# Binding the strands and loops of an archaeal DUF424 protein

A tyrosine sits in a loop near the end of the target's chain, offering an aromatic ring beside a surface built largely from strands. The target is a DUF424 domain-containing protein from Archaea, and its partner here is a helical minibinder of 72 residues. All structures and binding effects described below are predicted by computation, and none has been measured in a laboratory.

Target sequence: MYAKKHVKTIDDGSKRSVLALCDATVLGKVLEEGKVFLDLKTNAGFYNGTLVKPLQAQTMLEEALVDAHCSINAVGEKSVSCLAKALPSFKPEKTKSVQGVPHAHVYRV

Starting binder sequence: SMVRRKIVSLVKRFPYLEGEEFDRGTAELISLLRQLKSKREAKEFLDEMMEEFTDPNFFFAVVLAAEQLGLN

Backbone model:
């Protein structure tokens, strides 16, 4: 899996961040189903950070979830599985799929 | 509505916005969302857009916009 953290400072000086997690096997693919695109080729730069093993990804997710202002963007079966383990309240119905590739967005503001 | 169409047009650009262009795009998104009738309409429209557009730059822009607009 690839993991990358993105951080922006908002107007009051506080920070908002996203931990982006993507299965290495789907990075660089363009997936389409109906009107929905999952373009991991154009957006490879959002995910192509550090290559991590499942245990490392689990630790990164657990640390990110301590921060109330860190959102999660996870793509791929392994990445979404790690998210579900790290966040017991995560609802499986929040997972969407494009050509059999699951993805999940966890908004935390 | 014209504001909604401007938002859709902007959202289609987000995959290609990086660095300062992303920051300007996010500021434009916030400005357009404020032109909607209410915070409730802005949230409902963002929820609709997020179902169709999976782009991660747009995802992050929504995180930033929701905070600055006081959305859920």

That tyrosine is the target's Tyr107, and the starting binder meets it with Met50 from helix 3 and Phe59, Val62 and Val63 from helix 4. Each design is compared with the reference, meaning the best design so far, which at first is the starting binder.

## Helix 3 and the turn into helix 4

Once Asn57Asp is in the binder, affinity is predicted to be lower. Asn57, early in helix 4, only grazes the target's Asn43 and Phe46, and the aspartate design cannot be placed reliably on the target. Such light contacts do not explain the loss. Asn57 stays.

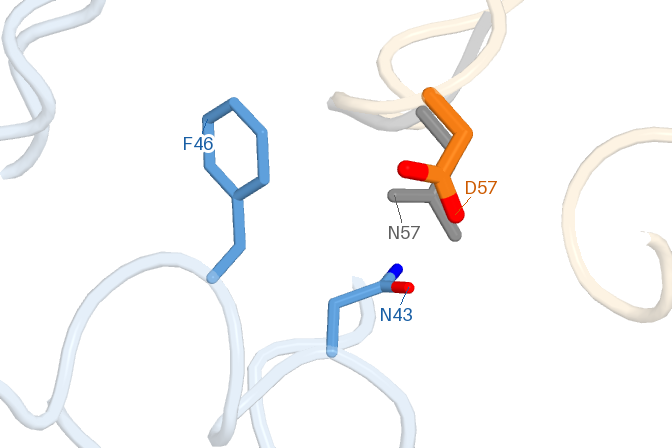
Asn57Asp is shown with the old side chain in gray, the new one in orange, and the target's Asn43 and Phe46 in blue. Each close-up shows one of several predicted models, with close polar atoms joined by dashes; some don't hold up in repeat predictions, and the text doesn't count them.

Met50Arg in the binder is expected to raise affinity for the target. Both side chains lie against the target's Tyr107, but arginine adds a flat, positively charged group that may suit an aromatic ring better. The binder's Val63 also gains contact with the target's Arg16, and its Ala66 with the target's Val109. This design becomes the reference.

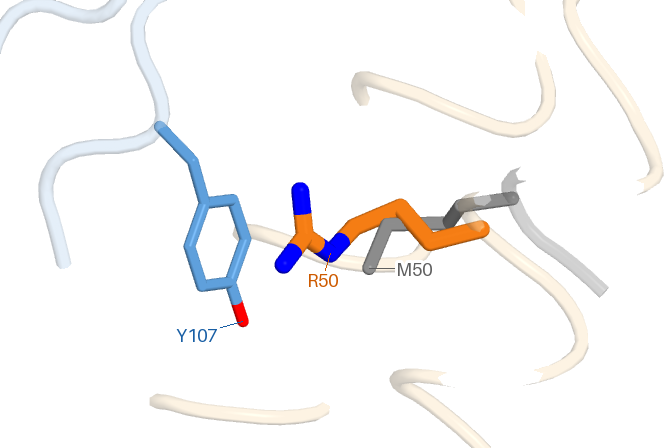
Met50Arg is shown beside the target's Tyr107.

As a result of Asp55His, predicted affinity decreases sharply. Asp55, in the loop before helix 4, hydrogen-bonds to the target's Asn43. The histidine design has no dependable binding geometry, perhaps because the bulkier ring cannot reproduce that bond. Asp55 is kept.

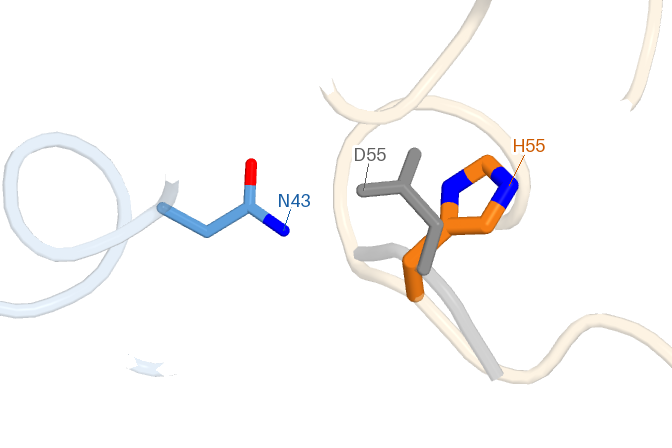
Asp55His is laid onto the reference pose near the target's Asn43.

## Helix 2 and the target's Lys8

The computed affinity conferred by Asp23Glu trails far behind that of the reference. The binder's Asp23 forms a salt bridge with the target's Lys8, whereas glutamate leaves the complex uncertain and is not retained. Since the charge is unchanged, side-chain length probably matters here.

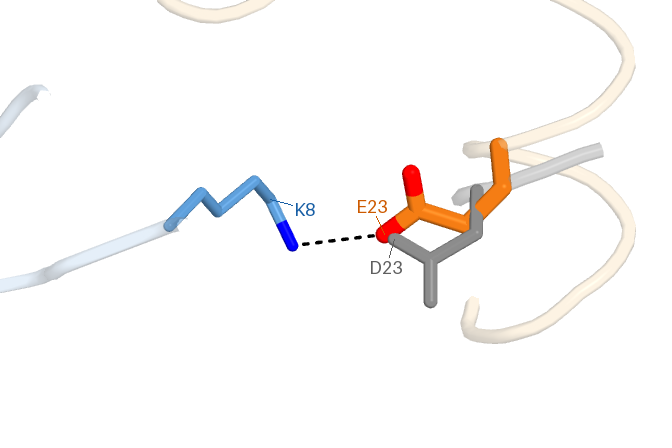
Asp23Glu is shown with the target's Lys8.

Once Phe22Ala is in the sequence, affinity is expected to be much lower. The binder's Phe22 rests against the same target lysine, and without the ring no convincing arrangement emerges. Lysine has a long hydrocarbon stem beneath its charge, which alanine is probably too small to cover. Phe22 stays.

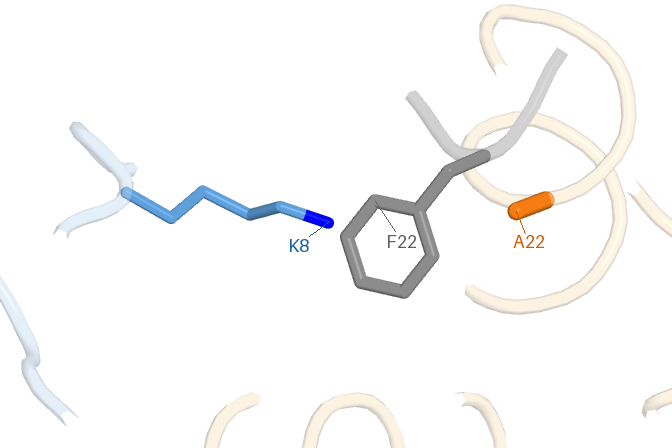
Phe22Ala is shown next to the target's Lys8.

## Helix 4 and its neighbours across the strands

Glu51Trp, Leu64Met and Glu67Trp together in the binder are expected to lower affinity. In helix 3, Trp51 trades a salt bridge with the target's Lys96 for packing against Lys96, His103, Ala104 and His105. In helix 4, Met64 touches the target's Ile10, where leucine touched Lys8 and Arg16. Trp67 lies against the target's Ile10 and Asp12 but lacks glutamate's salt bridge to Arg16.

Elsewhere, the binder's Arg50 and Gln68 gain hydrogen bonds to the target's His105 and Asp11, respectively, while its Tyr16, Asp23 and Asp55 lose their links to the target's Thr42, Lys8 and Asn43. The gains apparently fail to repay the losses, though no single mutation can be blamed. None is carried forward.

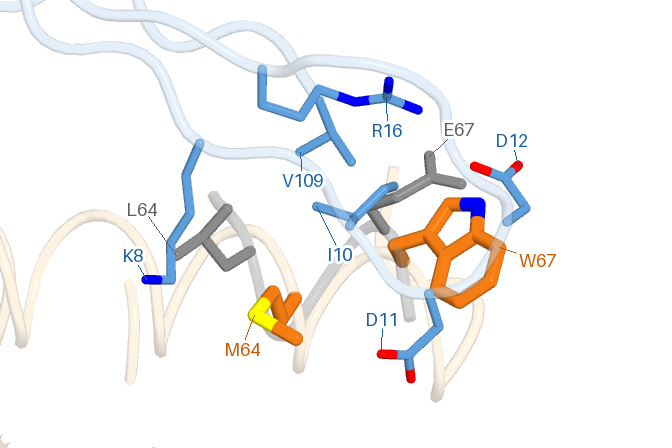
Glu67Trp and Leu64Met are shown among the target's Lys8, Ile10, Asp12 and Arg16.

As a result of Leu64Tyr, modelled affinity decreases greatly. Leucine fits against the target's Lys8 and Arg16, while the tyrosine design cannot be positioned with confidence. A larger, rigid ring may not fit beside these long side chains, and Leu64 remains.

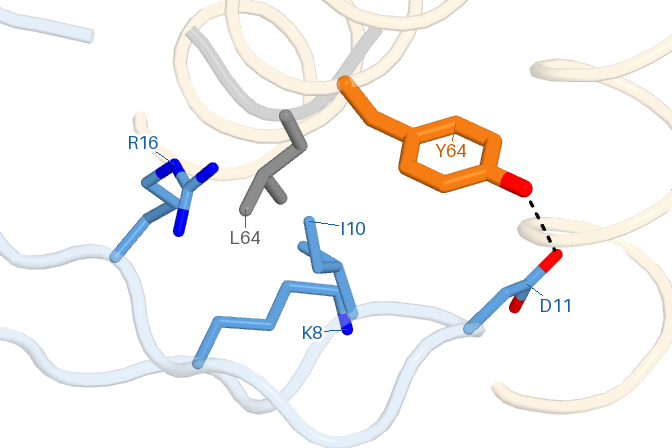
Leu64Tyr is shown near the target's Lys8, Ile10, Asp11 and Arg16.

The predicted affinity conferred by Pro15Leu, Phe60Glu and Val63His falls far below that of the reference. Pro15, in helix 1, only brushes the target's Thr42 and Asn43. Phe60 covers the target's His6, Val7, Lys8, Arg16, Ser17 and Val18, and Val63 meets its Arg16 and Tyr107. The design yields no trustworthy complex and is dropped. Polar groups at these packed positions are a plausible cause, but the mutations cannot be separated.

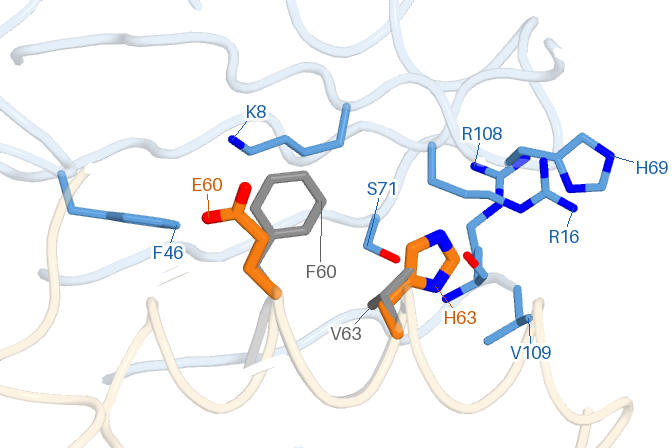
Phe60Glu and Val63His are laid onto the reference pose, with target residues including Lys8, Arg16, Phe46 and Val109.

Once Phe59Ala is in the sequence, computed affinity is much lower. The binder's Phe59 nestles among the target's Val18, Ser71, Ile72, Asn73, His105 and Tyr107. Alanine probably leaves that space unfilled, and the binding mode becomes uncertain. The reference keeps the ring.

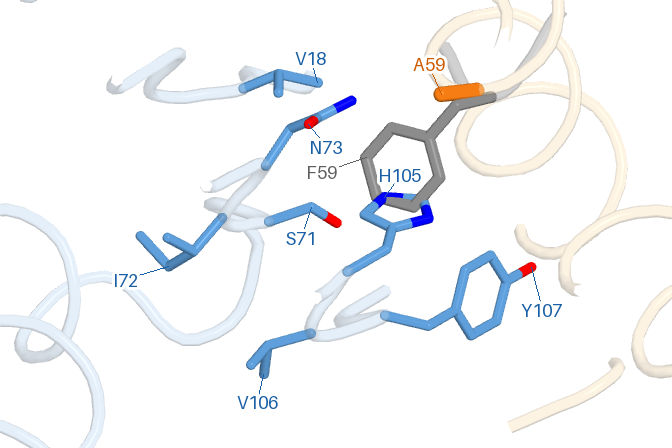
Phe59Ala is shown among the target's Val18, Ser71, Ile72, Asn73, His105 and Tyr107.

Phe60Leu in the binder is expected to lower affinity severely. Phenylalanine spans the target's His6 to Lys8 and Arg16 to Val18 segments, whereas the leucine design finds no reliable placement and is set aside. Leucine is also hydrophobic, so the ring's breadth and flatness seem to count.

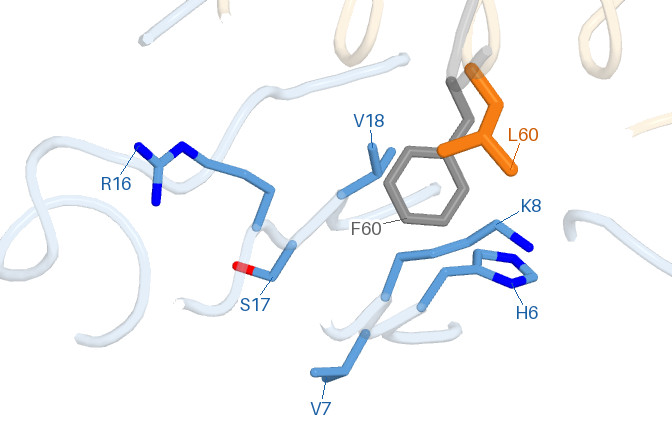
Phe60Leu is shown against the target's His6 to Lys8 and Arg16 to Val18.

As a result of Tyr16Lys, Glu51Lys and Leu64Met, predicted affinity decreases steeply. In the reference, Tyr16 of helix 1 touches the target's Thr42, Glu51 pairs with its Lys96, and Leu64 lies against its Lys8 and Arg16. The new complex is too uncertain to read. Lys51 could repel the target's Lys96, although its effect is not isolated. The reference stands.

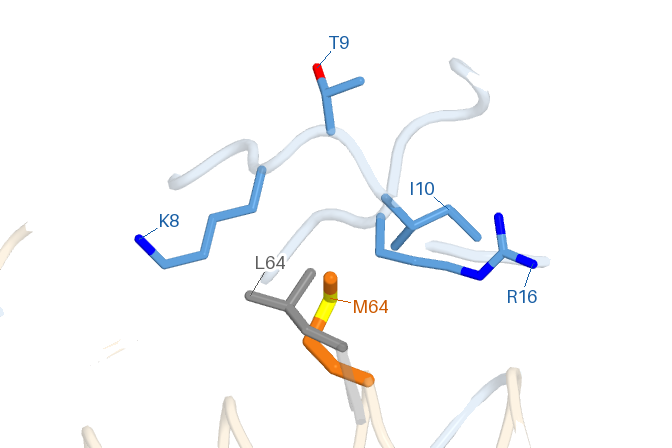
Leu64Met is shown with the target's Lys8, Thr9, Ile10 and Arg16.

The affinity conferred by Gln68Glu is predicted to trail that of the reference by a wide margin. Gln68, late in helix 4, scarcely reaches the target's Ile10 and Asp11. Glutamate gives no well-defined complex, possibly because it brings negative charge close to that aspartate. Gln68 stays.

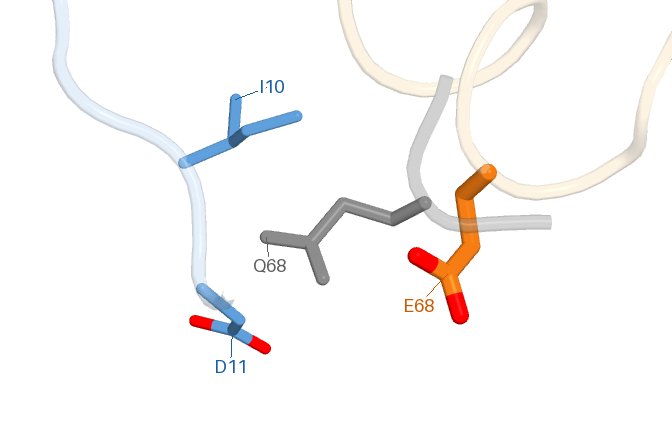
Gln68Glu is shown beside the target's Ile10 and Asp11.

Once Phe60Thr is in the sequence, affinity is expected to be far lower. Short, branched threonine is unlikely to replace the ring's contacts around the target's Lys8 and Val18, and the binder's placement is again unresolved. Phe60 is retained.

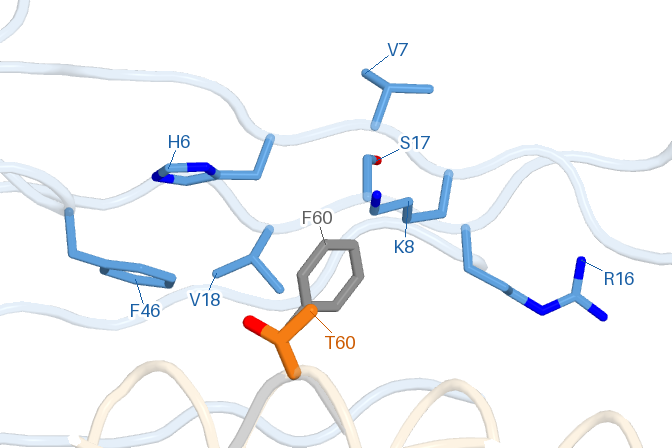
Phe60Thr is laid onto the reference pose by the target's His6 to Lys8, Arg16 to Val18, and Phe46.

## The binder's C-terminal end and the target's loops

Asn72Glu in the binder is expected to leave affinity essentially intact. The terminal asparagine only skims the target's Val109, and glutamate makes no lasting contact. The binder's Phe59 picks up the target's Val106, while its Val63 and Ala66 lose the target's Arg16 and Val109, respectively. With no clear net benefit, the reference is unchanged.

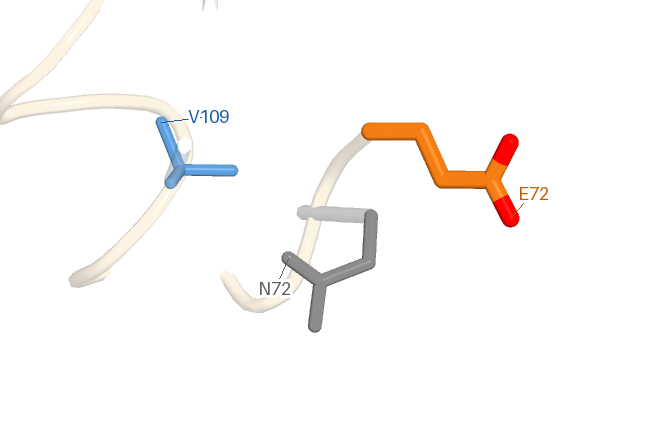
Asn72Glu is shown near the target's Val109.

As a result of Glu67Ala, predicted affinity increases greatly. Glu67 forms a salt bridge with the target's Arg16 but also sits near the like charge of its Asp12. Alanine preserves the packing against the target's Ile10 and Arg16, and the binder's Gln68 now hydrogen-bonds to the backbone and side chain of the target's Asp11. Relief from repulsion and a better fit to this acidic loop probably outweigh the lost salt bridge. This design becomes the reference.

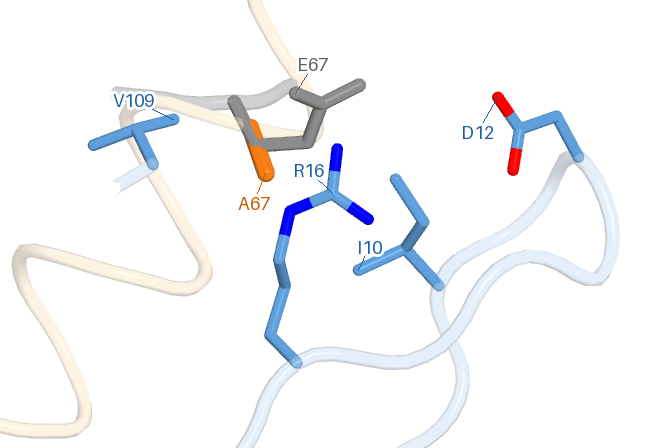
Glu67Ala is shown with the target's Ile10, Asp12, Arg16 and Val109.

## Around the target's Leu38 and Phe46

The modelled affinity conferred by Thr54Val, Asn57Lys and Val62Ala exceeds that of the reference. In the binder's loop, Val54 gives up threonine's hydrogen bond to the backbone of the target's Phe37 and settles against its Leu38, His103 and His105. Where asparagine hardly touched, Lys57 hydrogen-bonds to the target's Asn43 and lies along Phe46, which the binder's Phe60 now reaches too. Ala62 largely relinquishes valine's contact with the target's Tyr107. The added contacts may explain the gain, but the credit belongs to the set, and all three mutations enter the reference.

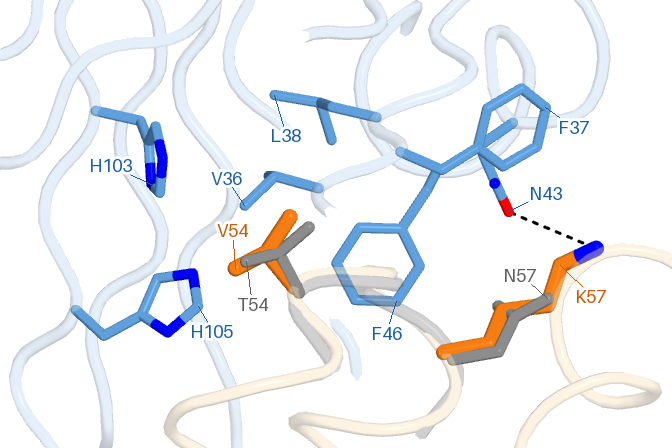
Thr54Val and Asn57Lys are shown among the target's Phe37, Leu38, Asn43, Phe46, His103 and His105.

Once Arg50Thr, Val54Asn and Phe60Gln are in the sequence, affinity is predicted to be lower. Thr50 still touches the target's Tyr107. Asn54 restores the backbone bond to the target's Phe37 and keeps His103, but loses Leu38 and His105. Gln60 retains only the target's Val18 and Phe46 from the ring's broad footprint. The binder's Lys57 also loses its bond to the target's Asn43, and Val63 its contact with the target's Arg16. Thinner packing may be responsible, though each mutation's share is unknown. None is kept.

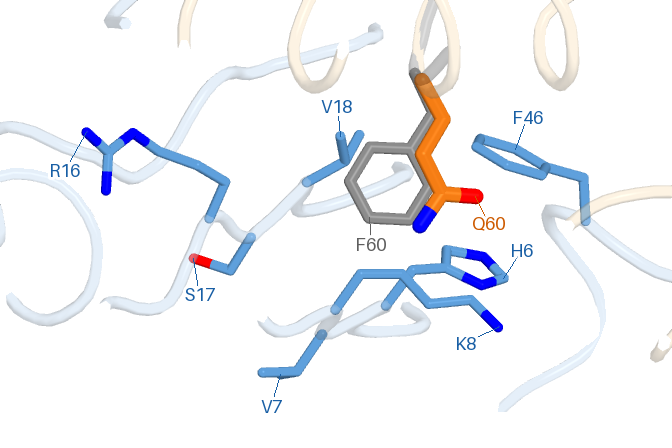
Phe60Gln is shown against the target's His6 to Lys8, Arg16 to Val18, and Phe46.

## The rim at the target's Thr42 and Asp11

Tyr16Asn in the binder is expected to leave affinity about the same. Tyrosine leans on the target's Thr42, whereas asparagine hardly reaches it, which suggests that this contact contributes little. The reference keeps Tyr16.

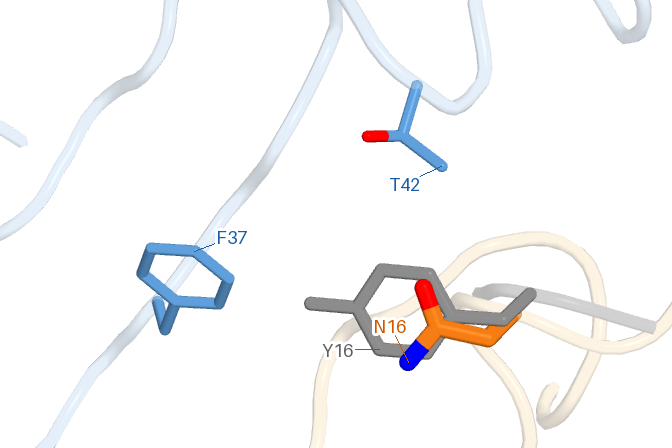
Tyr16Asn is shown near the target's Phe37 and Thr42.

With Gln68Lys, predicted affinity roughly holds. Lysine replaces glutamine's hydrogen bonds to the target's Asp11 with a salt bridge, and the binder's Ala67 loses touch with the target's Ile10. The exchange appears about even, and Gln68 stays.

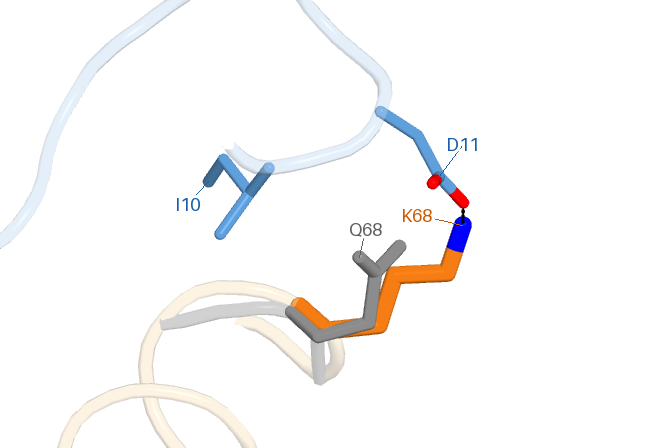
Gln68Lys is shown beside the target's Ile10 and Asp11.

## The interface as a whole

The best design carries Met50Arg, Thr54Val, Asn57Lys, Val62Ala and Glu67Ala, and its predicted affinity is far above that of the starting binder.

Final binder sequence: SMVRRKIVSLVKRFPYLEGEEFDRGTAELISLLRQLKSKREAKEFLDEMREEFVDPKFFFAAVLAAAQLGLN

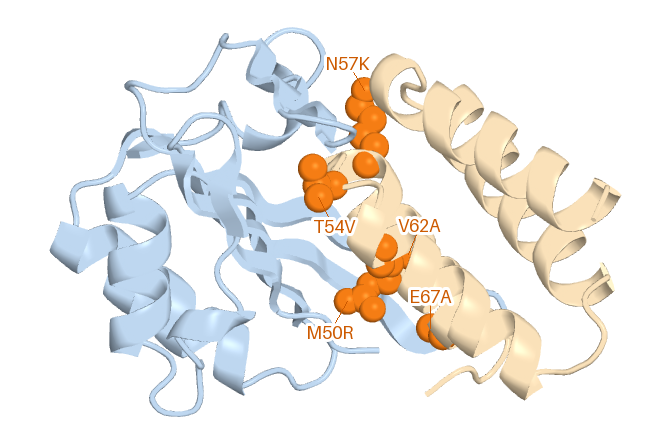
The final complex is shown with the target in pale blue, the binder in pale orange, and the side chains that differ from the start as orange spheres.

The predictions favor a binder that lays Phe59 and Phe60 across the target's strands, with leucine at 64. They also favor holding the target's Lys8 with the binder's Phe22 and Asp23, and meeting the target's Asn43 with Asp55. Arginine is preferred to methionine at binder position 50, beside the target's Tyr107, and Val54, Lys57 and Ala62 are favored as a group. Near the target's Asp11 and Asp12, the preference is for small, neutral alanine at binder position 67 and a hydrogen-bond donor, glutamine or lysine, at 68. Binder positions 16 and 72 appear more forgiving.

The same predictions argue against shrinking the binder's rings at 22, 59 and 60, against enlarging its side chains at 23, 55 and 64, and against placing negative charge at 57, 67 or 68.